# Editing a minibinder against a Boletus IPT/TIG domain-containing protein

The binder covers an exposed strand of its target, an IPT/TIG domain-containing protein from Boletus, along with nearby loops bearing tyrosine, proline and leucine. The strand offers backbone hydrogen bonds, and the side chains around it offer nonpolar surface. However plausible, the structures and binding effects described here are computed, not measured.

Target: MFAKLSALALFLASAAAQSTITVPDQADWGDVILVKFGGFVKDVFGGNVNVDLILTGMNTPQTYLIGYQTPVYSGVIKVVLPYVVDQGAQYQLVAANLNEGYDYARSNIITVN

Starting binder, 76 residues: DDEITARIPAPAAADVDIAVDSDNGTRYVRVRVGDSNVIVLLPGVDDDAPIDASAEEEVRDGRPVLRLTIRWRRRR

Predicted starting complex, target first:
Amino acid sequence: MFAKLSALALFLASAAAQSTITVPDQADWGDVILVKFGGFVKDVFGGNVNVDLILTGMNTPQTYLIGYQTPVYSGVIKVVLPYVVDQGAQYQLVAANLNEGYDYARSNIITVN
Amino acid sequence: DDEITARIPAPAAADVDIAVDSDNGTRYVRVRVGDSNVIVLLPGVDDDAPIDASAEEEVRDGRPVLRLTIRWRRRR
């Protein structure tokens, strides 16, 4: 059972409000979802920004690290939701740097069934 | 060897429970600290591959955190 990553994200979230993540309002576990990333730029050498992708429970204590050091850019990216046996719950997708304890952005709320 | 490092906010001297398990063919590490339950999915790691997971207390910016390190070996 995941803790709320809210403690990690709350710890650092207020400093990074200019980047955005948009997810569908609903999905099923195991789906491939289209995620829109805004304000994520490539580094000075044209490389992607690497982020940790975390599905953080809003009404469940569970938090899933679903992508470690995942390259992202501004635009629409396919993200695979893991297949887990879980009840329908509300989450946010968080882009973070877990090694440094820093959040880049949080999505709108998604219900995953 | 592949490695994940993560810093998780945690109370000082919190009880930490780390477990390595599998669900539906996917290996994962479950870390329970205080009321926090963090699941780190490790797709593509063999069911019987050794996974080394450990945690150390740190203070970061005056706040207690748990530094989680997860390593698994590749053949080399």

The binder's fourth strand pairs with target T63 and L65, while its first strand meets target Y68, L98 and N99. Each variant edits the working design, the best binder so far, and is compared with it.

## I8→T and I39→V

Binder I8, in the first strand, has no lasting target contact; I39, in the fourth, pairs with target T63 and L65 and rests against Y64. The variant is predicted to bind more weakly. No reliable placement emerges, though valine may cover the tyrosine less well.

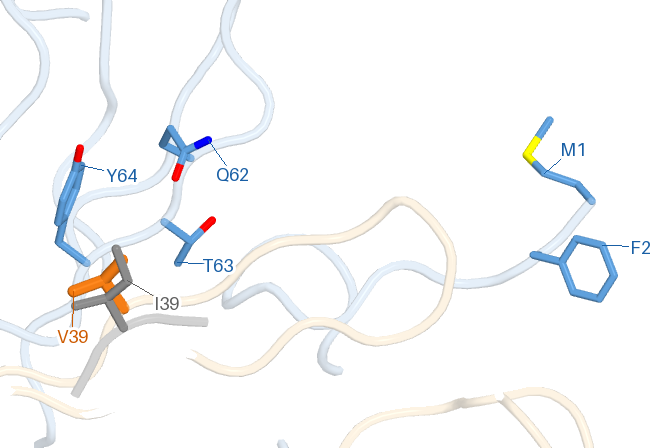
I39→V near target Q62, T63 and Y64, with the old side chain gray, the new orange and the target blue. These views use one predicted model apiece and draw its polar contacts as dashes; the text counts only contacts that most of the models share.

## N24→Y and L41→K

Binder loop residue N24 lies against target Y83, and fourth-strand L41 against target P82. Predicted affinity is lower. The binding geometry is uncertain, but a charged lysine plausibly suits the nonpolar proline poorly.

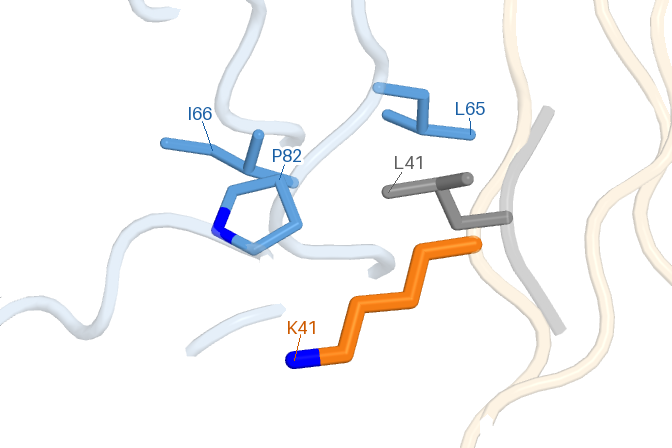
L41→K beside target L65, I66 and P82.

## N37→G and L41→N

In the binder's fourth strand, N37 grazes target P61, Q62 and T63, while L41 meets target P82. The result is a large predicted loss, with no dependable docking. Glycine may loosen the strand, and asparagine may forfeit nonpolar contact.

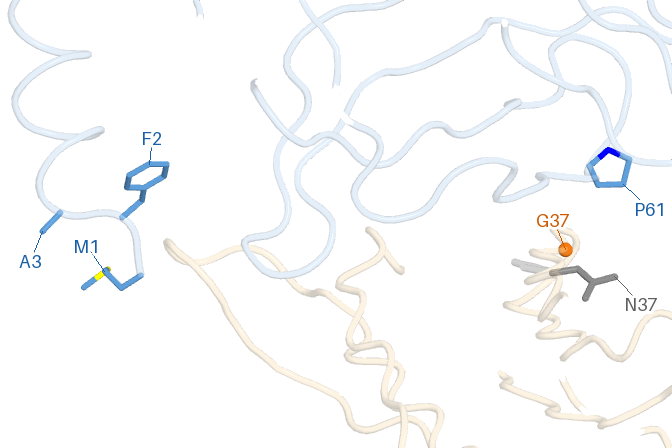
N37→G near target F2 and P61.

## R63→M

Binder R63, in the sixth strand, has no consistent target partner. Predicted binding is essentially unchanged. The binder shifts, methionine brushes target V85, and binder T5 and P9 lose packing against target N99 and L8, respectively. The arginine seems dispensable.

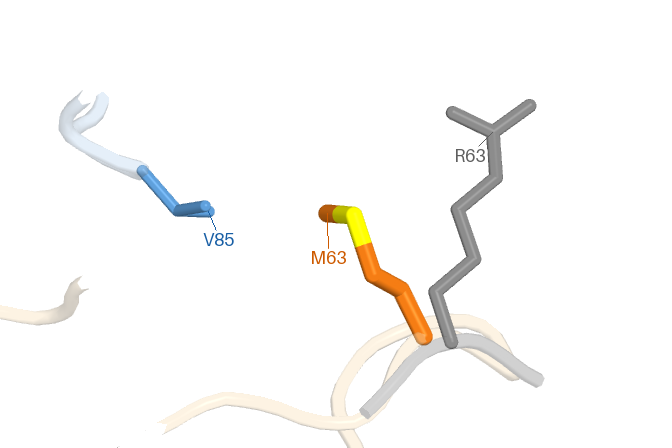
R63→M near target V85, with the old binder superimposed on the new placement.

## S36→K and V38→I

The binder's fourth-strand S36 and V38 only skim target F2 and T63, respectively. Predicted affinity stays about level. The binder moves, leaving K36 lightly against target P61 and I38 against target T63, probably too lightly to matter.

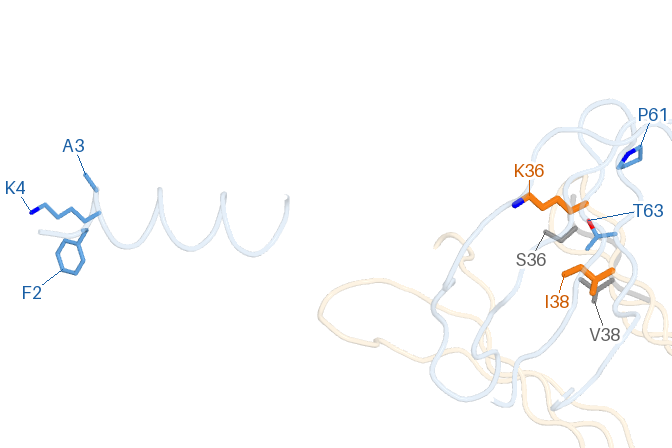
S36→K and V38→I near target F2, P61 and T63.

## R7→M and I39→T

Binder R7, in the first strand, pairs with the backbone of target L98 and hydrogen-bonds to N99; binder I39 leans on target Y64. Predicted binding is reduced. The complex is poorly defined, but methionine lacks arginine's hydrogen-bond donors and threonine offers less nonpolar surface, so either could contribute.

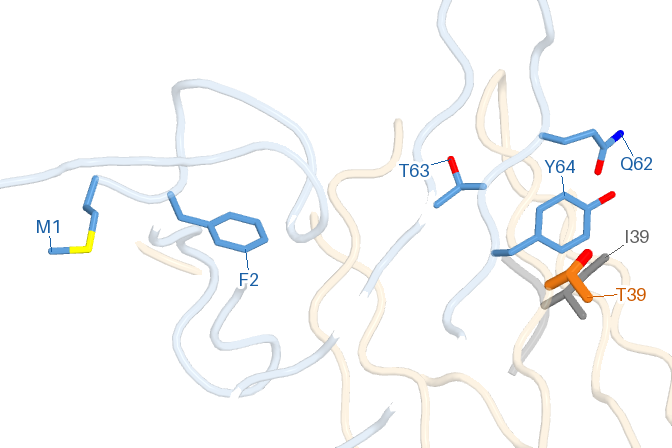
I39→T beside target Q62, T63 and Y64.

## R7→E and D23→G

Binder R7 bonds to target L98 and N99, while second-strand D23 just reaches target V84. These edits bring a predicted loss and no trustworthy placement. Glutamate's side chain cannot donate a hydrogen bond, and glycine adds flexibility; both are possible causes.

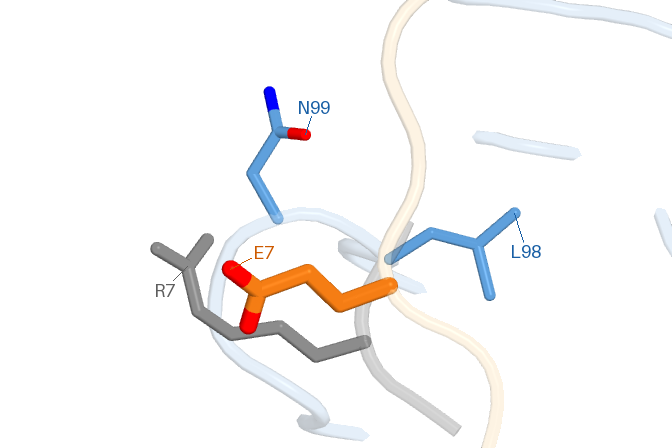
R7→E beside target L98 and N99.

## T5→E

Binder T5, in the first strand, bonds through its backbone to target Y68 and touches N99. There is little predicted change. Glutamate keeps that bond but not the N99 contact, and binder P9 leaves target L8, suggesting that the backbone matters most here. The starting binder remains the working design.

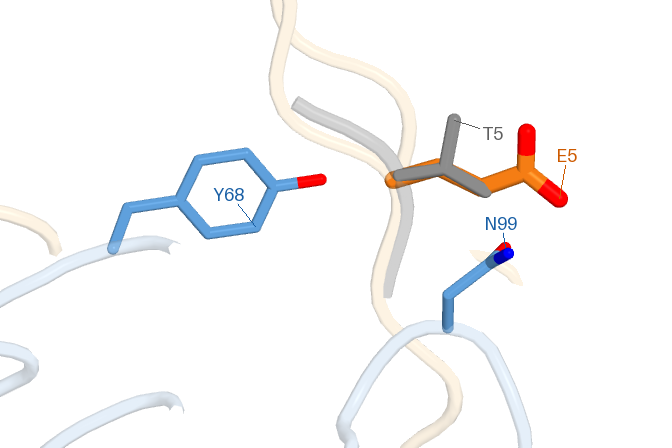
T5→E beside target Y68 and N99.

## I39→F

Binder I39 pairs with target T63 and L65, its side chain against Y64. With phenylalanine, the binder is predicted to bind more tightly. The pairing persists, and the ring reaches target Q62 as well as Y64, probably covering this patch more fully than a smaller side chain can. The edit joins the working design.

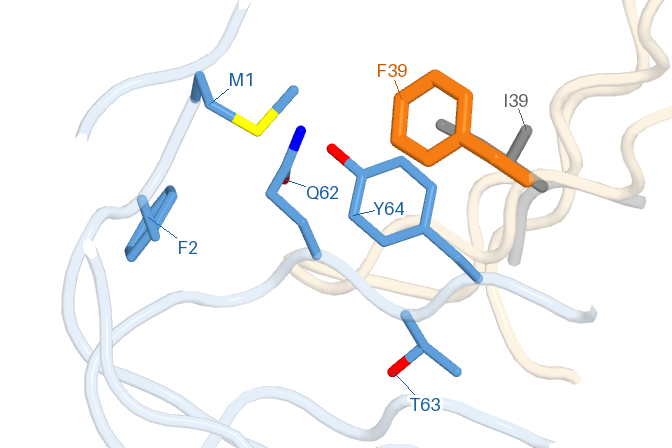
I39→F beside target Q62, T63 and Y64.

## A6→M and V38→N

The binder's first-strand A6 touches target L98, and V38 now touches target L8. Predicted affinity is far lower. Without a reliable complex the cause is unclear: methionine may be too long, or asparagine, a poor strand former, may disturb the pairing strand.

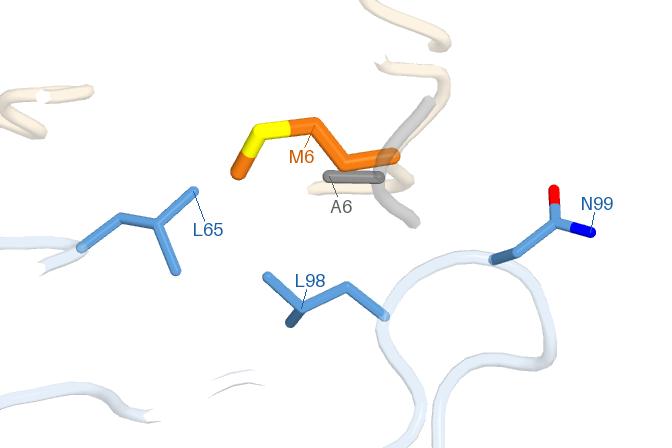
A6→M near target L65, L98 and N99.

## T5→R and A6→I

Binder T5 contacts target Y68 and N99, and binder A6 meets target L98. Together the edits give a predicted gain. R5 retains the backbone bond to target Y68, I6 spans target Y68 and L98, and binder R63 picks up target F11. Isoleucine plausibly fills space that alanine leaves open, though its effect is not isolated. Both edits are carried forward.

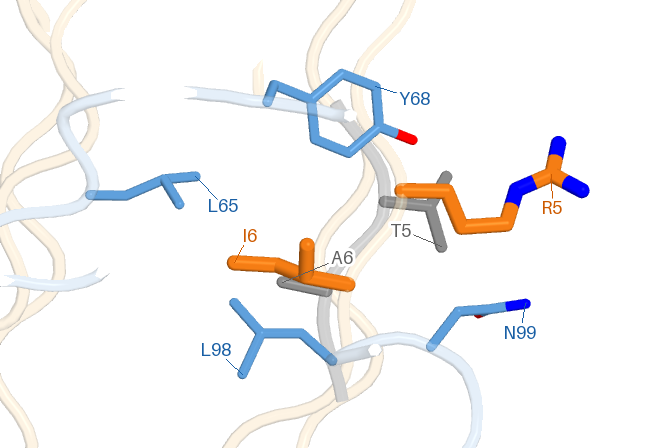
T5→R and A6→I near target L65, Y68, L98 and N99.

## R7→V and N24→L

Binder R7 hydrogen-bonds to target L98 and N99, and binder N24 sits against target Y83. This variant is predicted to bind more weakly. The L98 and Y83 contacts survive, but the N99 bonds disappear, as do binder R60's salt bridge to target E100 and binder R63's contact with target F11. The missing polar interactions are a likely cause.

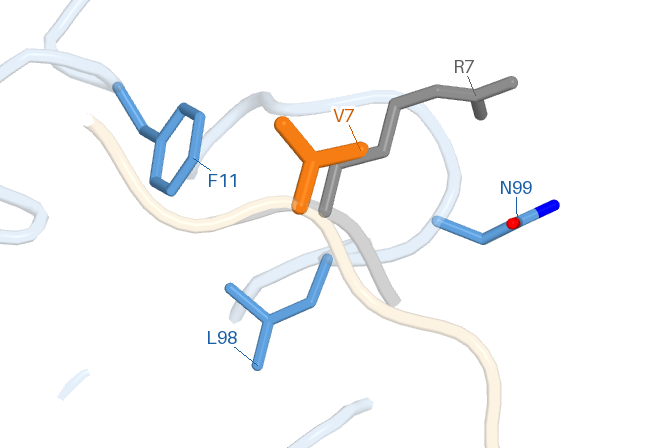
R7→V near target F11, L98 and N99.

## F39→L and L41→W

Binder F39 covers target Q62 and Y64; binder L41 pairs with target L65 and touches I66 and P82. Predicted binding is sharply reduced. L39 gives up target Q62, while W41 trades target I66 for Y64 and V84. Binder N37 loses its backbone bond to target P61, and binder R63 leaves target F11. Bulky tryptophan may displace the strand, compounding the loss of the phenylalanine ring.

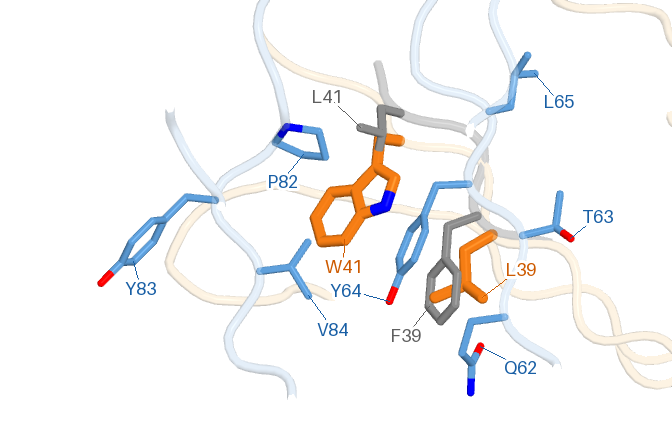
F39→L and L41→W near target Q62, Y64, P82 and V84.

## R7→N and S36→N

Binder R7 bonds to target L98 and N99, while binder S36 grazes target L5 and P61. Predicted binding holds roughly steady. N7 keeps bonds to the backbones of target L98 and N99, and N36 stays peripheral. Binder L41 gains target Y64, and binder R67 bonds to target N99. A smaller donor apparently suffices at position 7, but neither edit is kept.

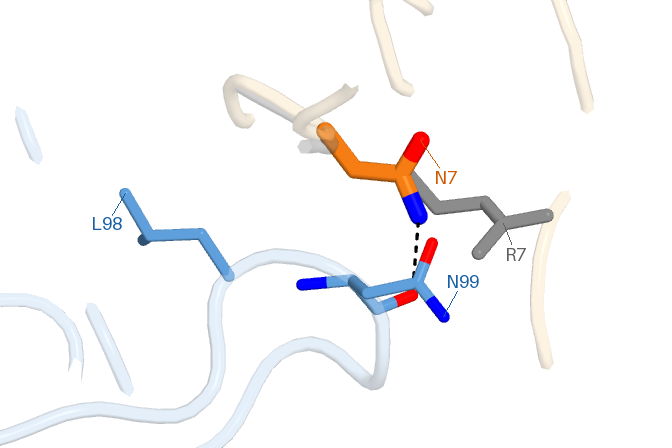
R7→N beside target L98 and N99.

## A10→G

Binder A10 lies in a loop without persistent target contact. The edit yields a predicted loss. Glycine finds no partner either; binder R60 gains packing against target E100, and binder R63 loses target F11. These contacts do not explain the result, though extra loop flexibility might.

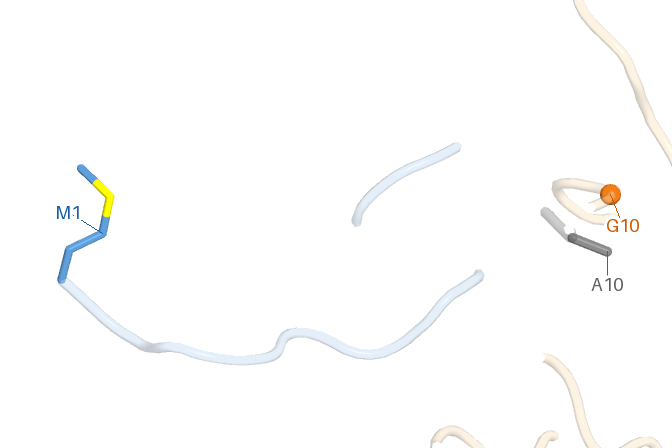
A10→G with target M1.

## A19→T and L41→I

The binder's second-strand A19 has no regular target partner, while L41 pairs with target L65 and meets I66 and P82. Predicted affinity is higher. T19 remains unengaged, and I41 adds packing against target L65, as does binder I6. Binder D23 and T26 gain bonds to the backbones of target V85 and Y83, respectively, while binder R63 leaves target F11. Strand-favoring isoleucine may seat the binder better, although threonine could also help. Both edits are kept.

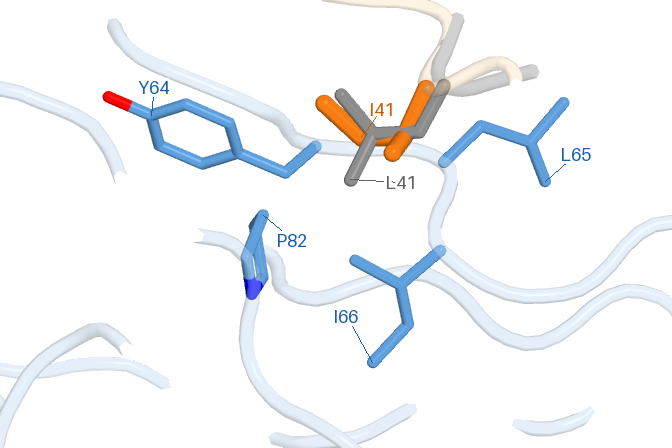
L41→I beside target Y64, L65, I66 and P82.

## The final design and what the target favors

The best design combines T5→R, A6→I, A19→T, I39→F and L41→I. It shows a large predicted gain over the start, and its interface is modelled with confidence.

Final binder: DDEIRIRIPAPAAADVDITVDSDNGTRYVRVRVGDSNVFVILPGVDDDAPIDASAEEEVRDGRPVLRLTIRWRRRR

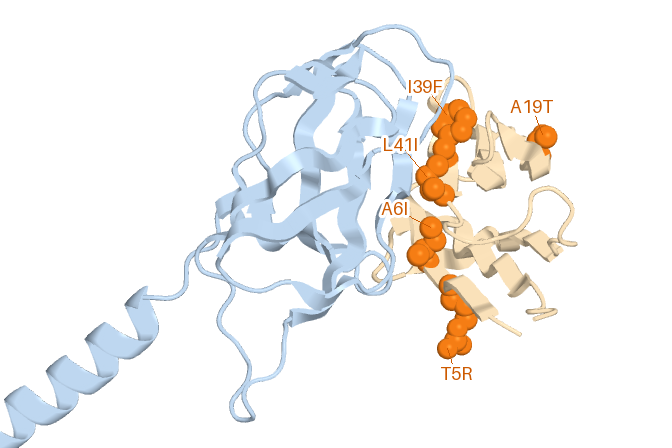
The final complex, with the target pale blue, the binder pale orange and side chains that differ from the start as orange spheres.

The predictions favor a binder strand that pairs with the backbone of target P61, T63 and L65 through binder positions 37, 39 and 41. Position 39 does best with an aromatic ring over target Q62 and Y64, the only gain traced to a single edit. Branched nonpolar side chains appear to suit position 41, against target L65, I66 and P82, and position 6, against target L65, Y68 and L98.

Around this core, the favored design has a hydrogen-bond donor at binder position 7 for target N99, an arginine at 60 for target E100, and polar residues at 23 and 26 for the backbone of target V85 and Y83. Binder positions 5, 36 and 63 seem tolerant. The predictions discourage smaller side chains at 39, polar or very bulky ones at 41, non-donors at 7, and glycine at 10, 23 or 37, although all of these warnings except glycine at 10 rest on paired edits.